Target, 3-ketosteroid-9-alpha-hydroxylase oxygenase subunit from Bacilli: MKTKQKFLVGRLEDLPKQMGYECLIANEKIAIFRLSDDRVKAIRNVCPHKNGPLAEGTVSGDFVFCPLHDYKISLQDGRVEEPDEGCVETYEVDILDGLVYVRI
Starting nanobody, numbered sequentially along the chain: EVKLVESGGGLVQPGGSLRLSCAASGSVSSLFLMGWYRQTPGKQRDLVADILVSRSPRYGDSVKGRFTISRDNTKNTVYLQMNSLKPEDTAVYYCYGITQEGVEYWGQGTQVTVSS

A model of the two together, with the target as the first chain:
């Protein structure tokens, strides 16, 4: 049984733009980011190399910078940008009536 | 299974007030979001107000300043205080709730009629 479930994480209007928000869902730490154009991205809130809390990282464009070592991570696909290596799991996000859902 | 039960609807004159209540019963500790939608004949359901378990409220534009939503998390109950009622507030008001897991529940609706 590996069907992803939809989880309500909050309302879009309550998310600050260009900042991360941590939530715990199904025992997973999830970082939620509202971008300046109101797209919402969800990734695991753990940097690949030293477990830095990505929700606390600086957001620029479609990227977040890990607060511990400044790894640049794509919010679209979770890949760490070269010259560093690694990836972070991403999660599908739906927005319905201003409510933000993450599929895990 | 969660069941939402509305109460407090009725007939009121323009400028009057009503207070709606919706109690959630069943095997659930707390609904992540509770709120109210309303529907007039021939139209889609419109958000009136909702409120998170943290008690952060949201209001539809047409009711801001006149309606107040609140909740009692120990009773799993949401309240809608409706003041300065207008004929355009006439509708069936539906209680709505959703769990953290995204499971949605709807009440059966209560009629609110604002008429001279």
Every structure and every outcome here comes from a structure prediction model; nothing has been measured in an assay.

The first mutant carries S56N, in CDR2, and the mutation is predicted to be helpful. In the starting design, S56 hydrogen-bonds to the target's R11 through both its backbone and its side chain. N56 keeps the backbone bond, but its side chain now bonds to the target's D14. Nearby, the binder's R58 gains a salt bridge with the target's E13 and gives up a bond to the backbone of D97, while L33 and E101 lose their contacts with L99 and F7. The likely gain is that the binder now engages the target's acidic pair, E13 and D14, as well as R11. N56 enters the baseline.

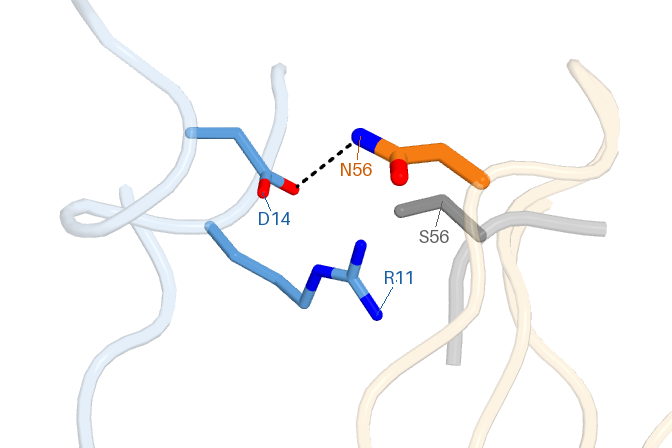
Close-up of S56N with the target's R11 and D14; the old side chain is gray, the new one orange and the target's residues blue. Only one of the repeated predictions is pictured each time, with dashes for its possible hydrogen bonds; the text follows the consensus of the predictions, so the two can differ.

Next comes G102A, in CDR3, and predicted affinity is higher again. G102 has no side chain and comes only marginally close to the target's Y101. A102 rests against both K6 and Y101, and the binder's I98 also picks up a contact with Y101. A methyl group is a small addition, but it probably fills space that glycine leaves empty beside the tyrosine ring. A102 joins the baseline.

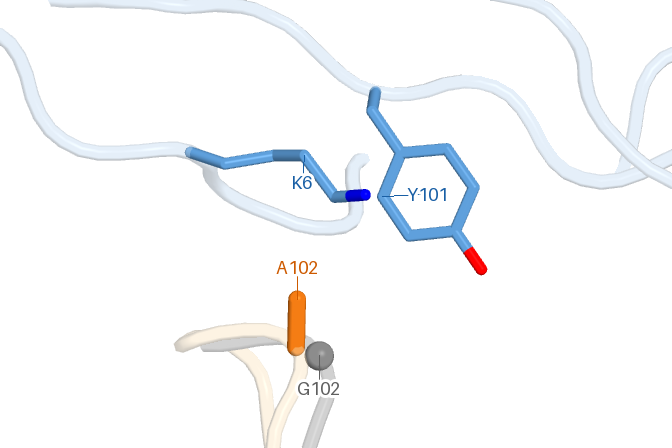
Close-up of G102A with the target's K6 and Y101.

The next mutant combines L33Y, in CDR1, with R58Y, in CDR2. The pair is predicted to be strongly harmful. In the baseline, L33 lies against the target's R11, and R58 lies against R11 and E13 despite carrying the same charge as R11. With both tyrosines in place, the model no longer settles on a reliable way for the nanobody to dock, so there are no new contacts to interpret. Tyrosine is much bulkier than leucine, which may be a problem at position 33, but the two mutations were made together and neither can be blamed alone. The baseline is unchanged.

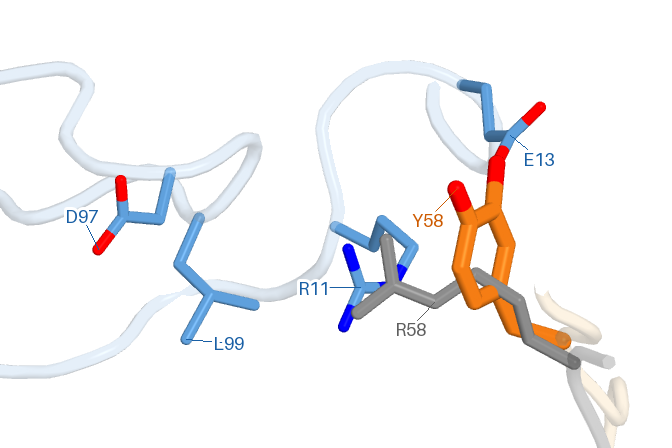
Close-up of R58Y with the target's R11, E13, D97 and L99.

V28I, in CDR1, is predicted to be harmless, with affinity about level with the baseline. Neither the valine nor the isoleucine has a lasting contact with the target. Adding one carbon to a greasy side chain that sits away from the interface gives little reason to expect a change. V28 stays.

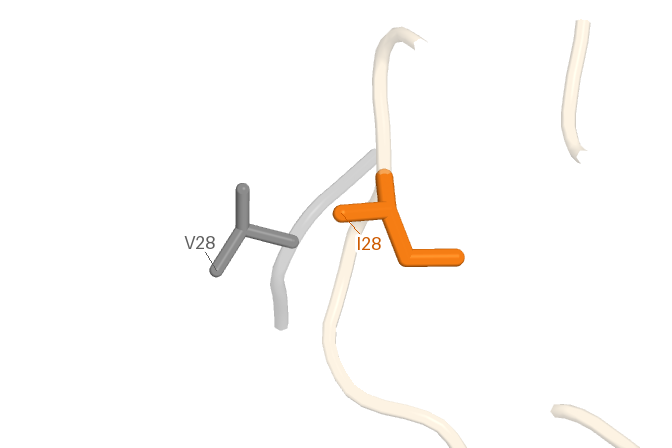
Close-up of V28I, with no target residue near enough to be drawn.

N56I returns to the CDR2 position changed in the first mutant, and it too is predicted to make almost no difference. N56 bonds to the target's R11 through its backbone and to D14 through its side chain. I56 has no polar side chain group, so the bond to D14 disappears, yet the backbone bond to R11 remains. That surviving bond may be why the loss costs so little here. The baseline keeps N56.

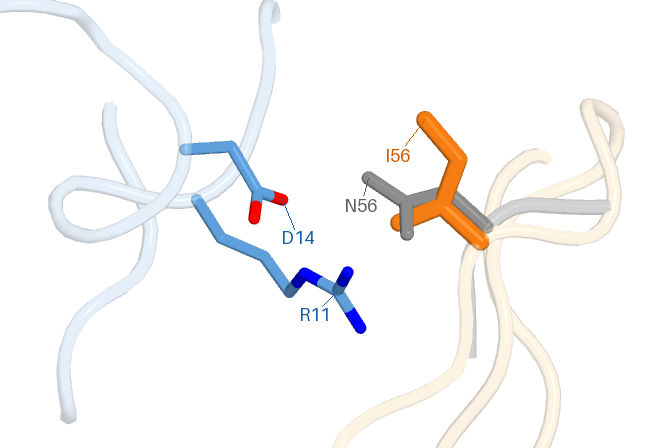
Close-up of N56I with the target's R11 and D14.

P57T and R58H, neighbors in CDR2, are tested together, and predicted affinity is higher. P57 only grazes the target's R11, and T57 has no steady contact at all. The change at 58 is more visible: R58 sits near R11 with a matching positive charge, whereas H58 still lies against R11 and hydrogen-bonds to the target's E13. Around them, L33 moves from R11 to L99, L52 loses its contact with R11, and N56 swaps its backbone bond to R11 for a contact with D14. Less repulsion near R11 is a plausible reason for the gain, though the pair was never separated. T57 and H58 both enter the baseline.

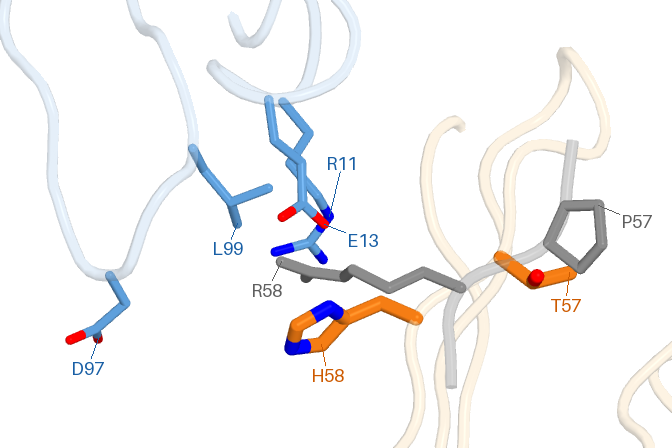
Close-up of R58H and P57T with the target's R11, E13, D97 and L99.

D50K, in CDR2, is predicted to be severely harmful. D50 forms a salt bridge with the target's R11. Lysine reverses the charge, so position 50 would now repel the arginine it used to hold, and the model finds no dependable docked arrangement. Loss of that charge pairing is the likeliest explanation. D50 stays.

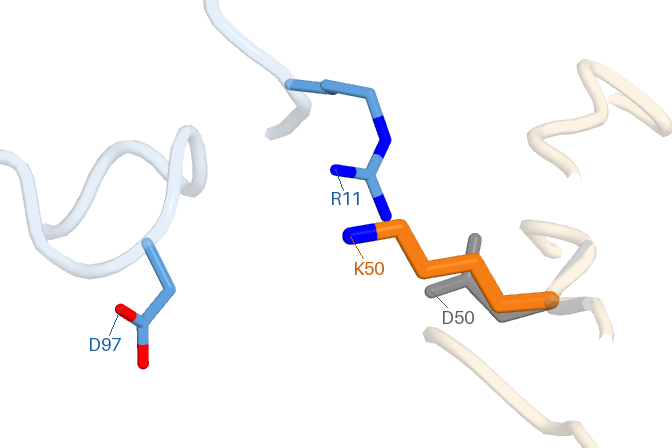
Close-up of D50K, laid onto the earlier design's pose, with the target's R11 and D97.

R55G, also in CDR2, is predicted to be harmless. R55 makes no lasting contact with the target, and neither does G55. Removing a large, charged side chain costs almost nothing in the prediction, which suggests that this arginine contributes little to binding. The baseline retains R55.

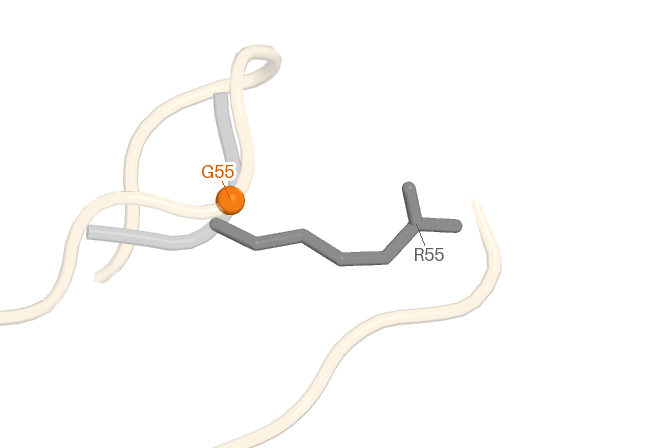
Close-up of R55G, with no target residue near enough to be drawn.

L33I, in CDR1, is paired with D50S, in CDR2, and predicted affinity is far lower. The contacts at 33 look sound: L33 touches the target's L99, and I33 touches both L8 and L99. At 50, the salt bridge with R11 gives way to a hydrogen bond from serine. An uncharged partner probably holds an arginine less firmly than aspartate does, so D50S is the more likely culprit, although this mutant doesn't isolate it. Neither mutation is kept.

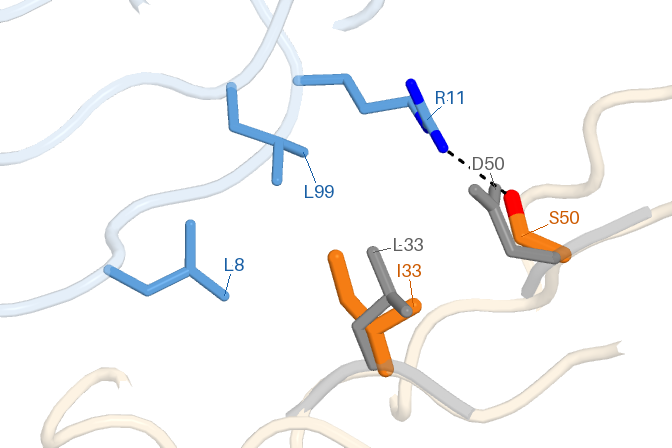
Close-up of L33I and D50S with the target's L8, R11 and L99.

L33Q, in CDR1, together with N56I, in CDR2, is predicted to be very harmful. The baseline has L33 against the target's L99 and N56 both bonding to and resting against D14. In the mutant, no trustworthy docked arrangement emerges. N56I made little difference by itself in an earlier baseline, which points suspicion at L33Q: glutamine puts a polar group where leucine meets a greasy residue. That remains an inference, because the surroundings have changed since N56I was tested alone. The baseline holds.

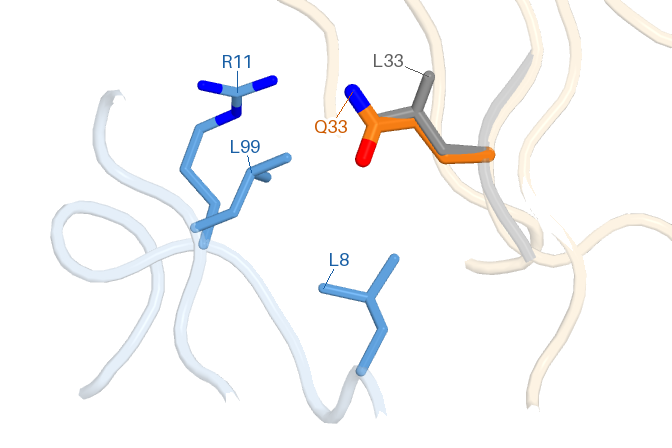
Close-up of L33Q, laid onto the earlier design's pose, with the target's L8, R11 and L99.

The next mutant joins N56S, in CDR2, to Q100R, in CDR3, and the pair is predicted to be helpful. The first mutation restores the serine of the starting design, now in altered surroundings. S56 bonds to R11 through its backbone, and its side chain bonds to both R11 and D14. At 100, the backbone pairing with the target's L8 is kept, and the arginine side chain adds a bond to L8's backbone. L52 regains contact with R11, while F32 loses G10 and H58 loses R11. The extra hydrogen bonds at both sites may explain the gain, but its division between them is unknown. S56 and R100 go into the baseline.

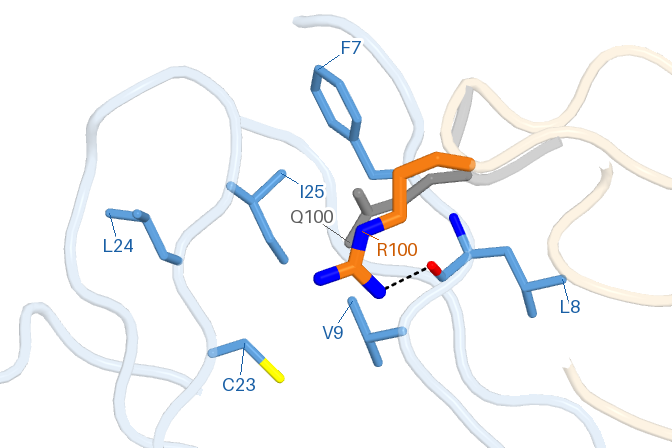
Close-up of Q100R with the target's F7, L8, V9, C23, L24 and I25.

R100N and A102P, both in CDR3, are tried together, and predicted affinity is lower. N100 preserves the backbone pairing with L8 but loses the side chain's bond to L8's backbone. P102 still rests against K6 and Y101, as A102 does, and F32 regains contact with G10. The shorter side chain at 100 probably accounts for some of the loss, though a contribution from proline can't be excluded. R100 and A102 remain.

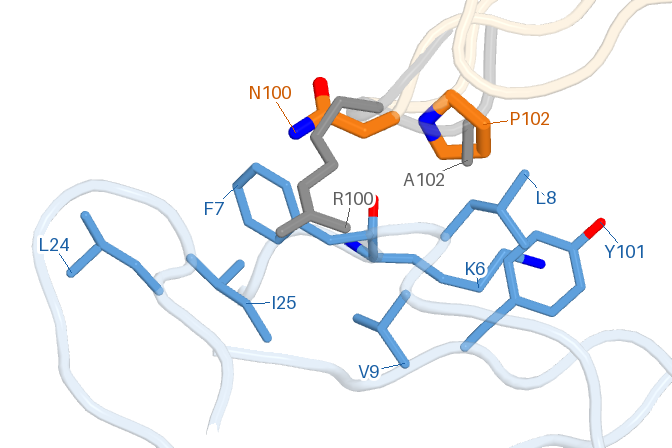
Close-up of R100N and A102P with the target's K6, F7, L8, V9, L24, I25 and Y101.

D50Y tests the CDR2 aspartate once more, and this mutation is predicted to be gravely harmful. The baseline's salt bridge between D50 and the target's R11 can't form with tyrosine, which is bulky and carries no negative charge. Again the model gives no docking it can stand behind. The missing charge, the added bulk or both could be responsible. The baseline keeps D50.

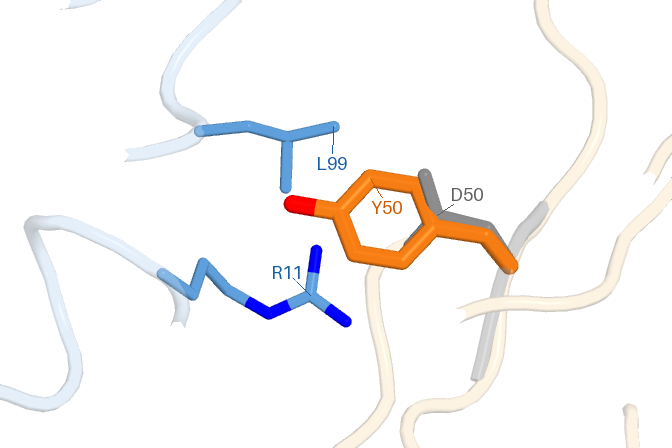
Close-up of D50Y, laid onto the earlier design's pose, with the target's R11 and L99.

I51V and T57I, both in CDR2, are together predicted to be harmless. Residue 51 is only at the fringe of the target's R11 before and after the change. T57 is similarly marginal, and I57 merely comes near E13 as well. Small changes in greasy bulk at the edge of the interface appear to matter little. Neither is carried forward.

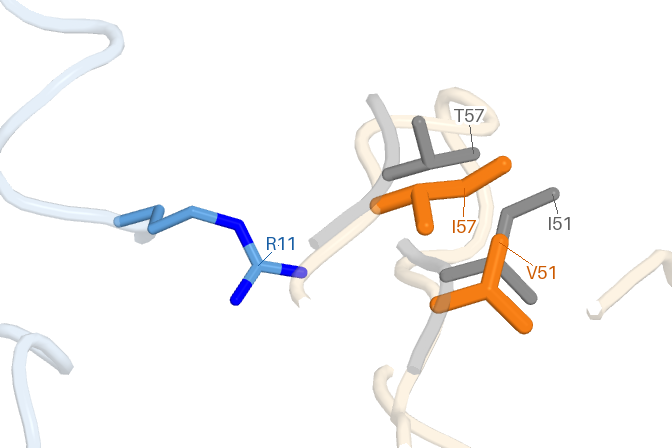
Close-up of T57I and I51V with the target's R11.

F32I, in CDR1, comes with D50S, in CDR2, and the combination is predicted to be highly damaging. F32 lies against the target's L8 and V9, while I32 reaches only L8. S50 again replaces the salt bridge to R11 with a hydrogen bond. R100 gains a bond to V9's backbone, but that doesn't rescue the design. The weaker hold on R11 is the likelier main cause, since D50S also featured in the earlier poor pairing with L33I. The baseline stands.

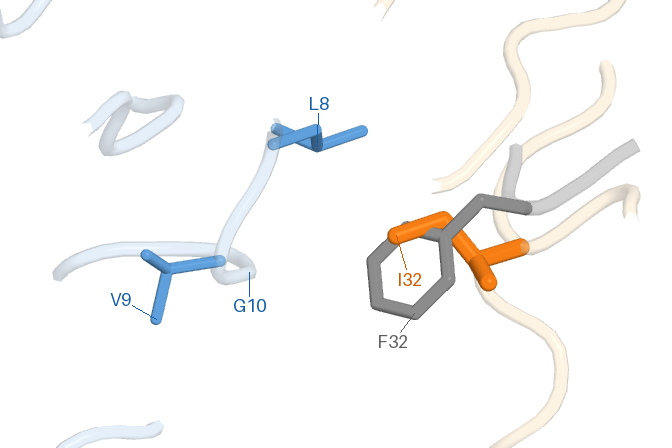
Close-up of F32I with the target's L8, V9 and G10.

F32W, in CDR1, and H58Y, in CDR2, are made together, and predicted affinity is lower. W32 has only faint contact with L8 and V9, where F32 sits snugly. Y58 loses the hydrogen bond that H58 makes to E13 and comes only marginally near R11. Both sites therefore lose contact, and the prediction doesn't show which matters more. F32 and H58 stay.

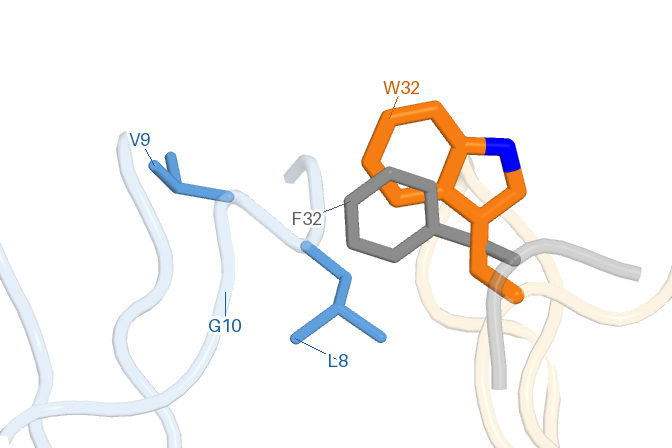
Close-up of F32W with the target's L8, V9 and G10.

S56Y, in CDR2, is predicted to be harmful. S56 bonds to R11 through its backbone and to R11 and D14 through its side chain. Y56 lies against D14 but makes none of those bonds, and although H58 regains contact with R11, L52 loses it. The large ring is probably a poor substitute for a small polar group here. S56 is retained.

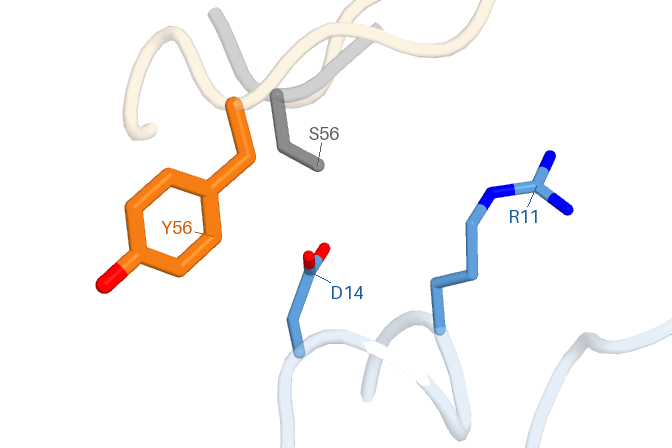
Close-up of S56Y with the target's R11 and D14.

S56G, at the same position, also gives lower predicted affinity. Glycine has no side chain to bond to R11 or D14, and the backbone bond to R11 is lost too, leaving only a marginal approach to R11. H58 touches R11 again, but that is evidently not enough. The missing hydrogen bonds are the likely reason, and the baseline is unchanged.

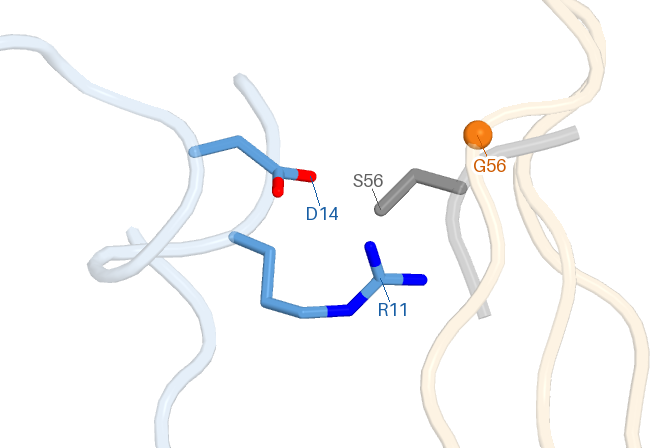
Close-up of S56G with the target's R11 and D14.

F32L, in CDR1, is predicted to be harmless. L32 still rests against L8 but no longer touches V9. Leucine is greasy like phenylalanine, so enough of the contact may survive despite the lost ring. The baseline keeps F32.

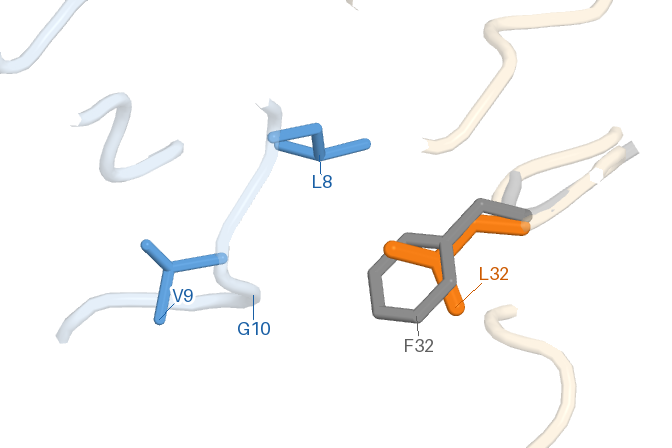
Close-up of F32L with the target's L8, V9 and G10.

The best design is therefore the baseline set by N56S plus Q100R. It differs from the starting nanobody by P57T, R58H, Q100R and G102A, with position 56 back to serine. Its predicted affinity is far higher than the start's, though the model is only moderately confident in the interface.
Final nanobody: EVKLVESGGGLVQPGGSLRLSCAASGSVSSLFLMGWYRQTPGKQRDLVADILVSRSTHYGDSVKGRFTISRDNTKNTVYLQMNSLKPEDTAVYYCYGITREAVEYWGQGTQVTVSS

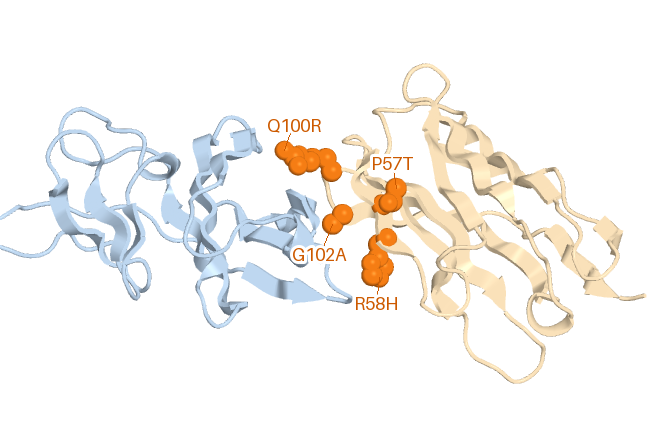
The whole final complex, with the target pale blue, the binder pale orange and the side chains that differ from the start shown as orange spheres.

For this target, the predictions favor a nanobody that holds R11 with a negative charge, covers the greasy strand residues and bonds to the strand's backbone. The clearest requirement is aspartate at 50, paired with R11. Lysine and tyrosine there are each strongly harmful alone, and serine appears only in poor pairs.

Position 56 favors a small polar side chain that can reach R11 or D14. Serine and asparagine both appear in improved designs, while tyrosine and glycine are harmful in the latest baseline. Isoleucine was harmless in an earlier one, so the preference depends on the surroundings. At 58, histidine bonding to E13 looks better than arginine crowding R11, but it arrived with P57T, and tyrosine was tested only in pairs.

In CDR1, position 33 favors leucine against L99; glutamine and tyrosine are suspect, though never tested alone. Position 32 needs a greasy side chain against L8, and leucine serves about as well as phenylalanine. In CDR3, arginine at 100 is favored for its bond to L8's backbone, and alanine at 102 for its fit against K6 and Y101; the evidence for arginine comes only from paired mutations. Positions 28 and 55 tolerate the changes tried, so they offer little leverage. Above all, avoid giving up the negative charge that faces R11.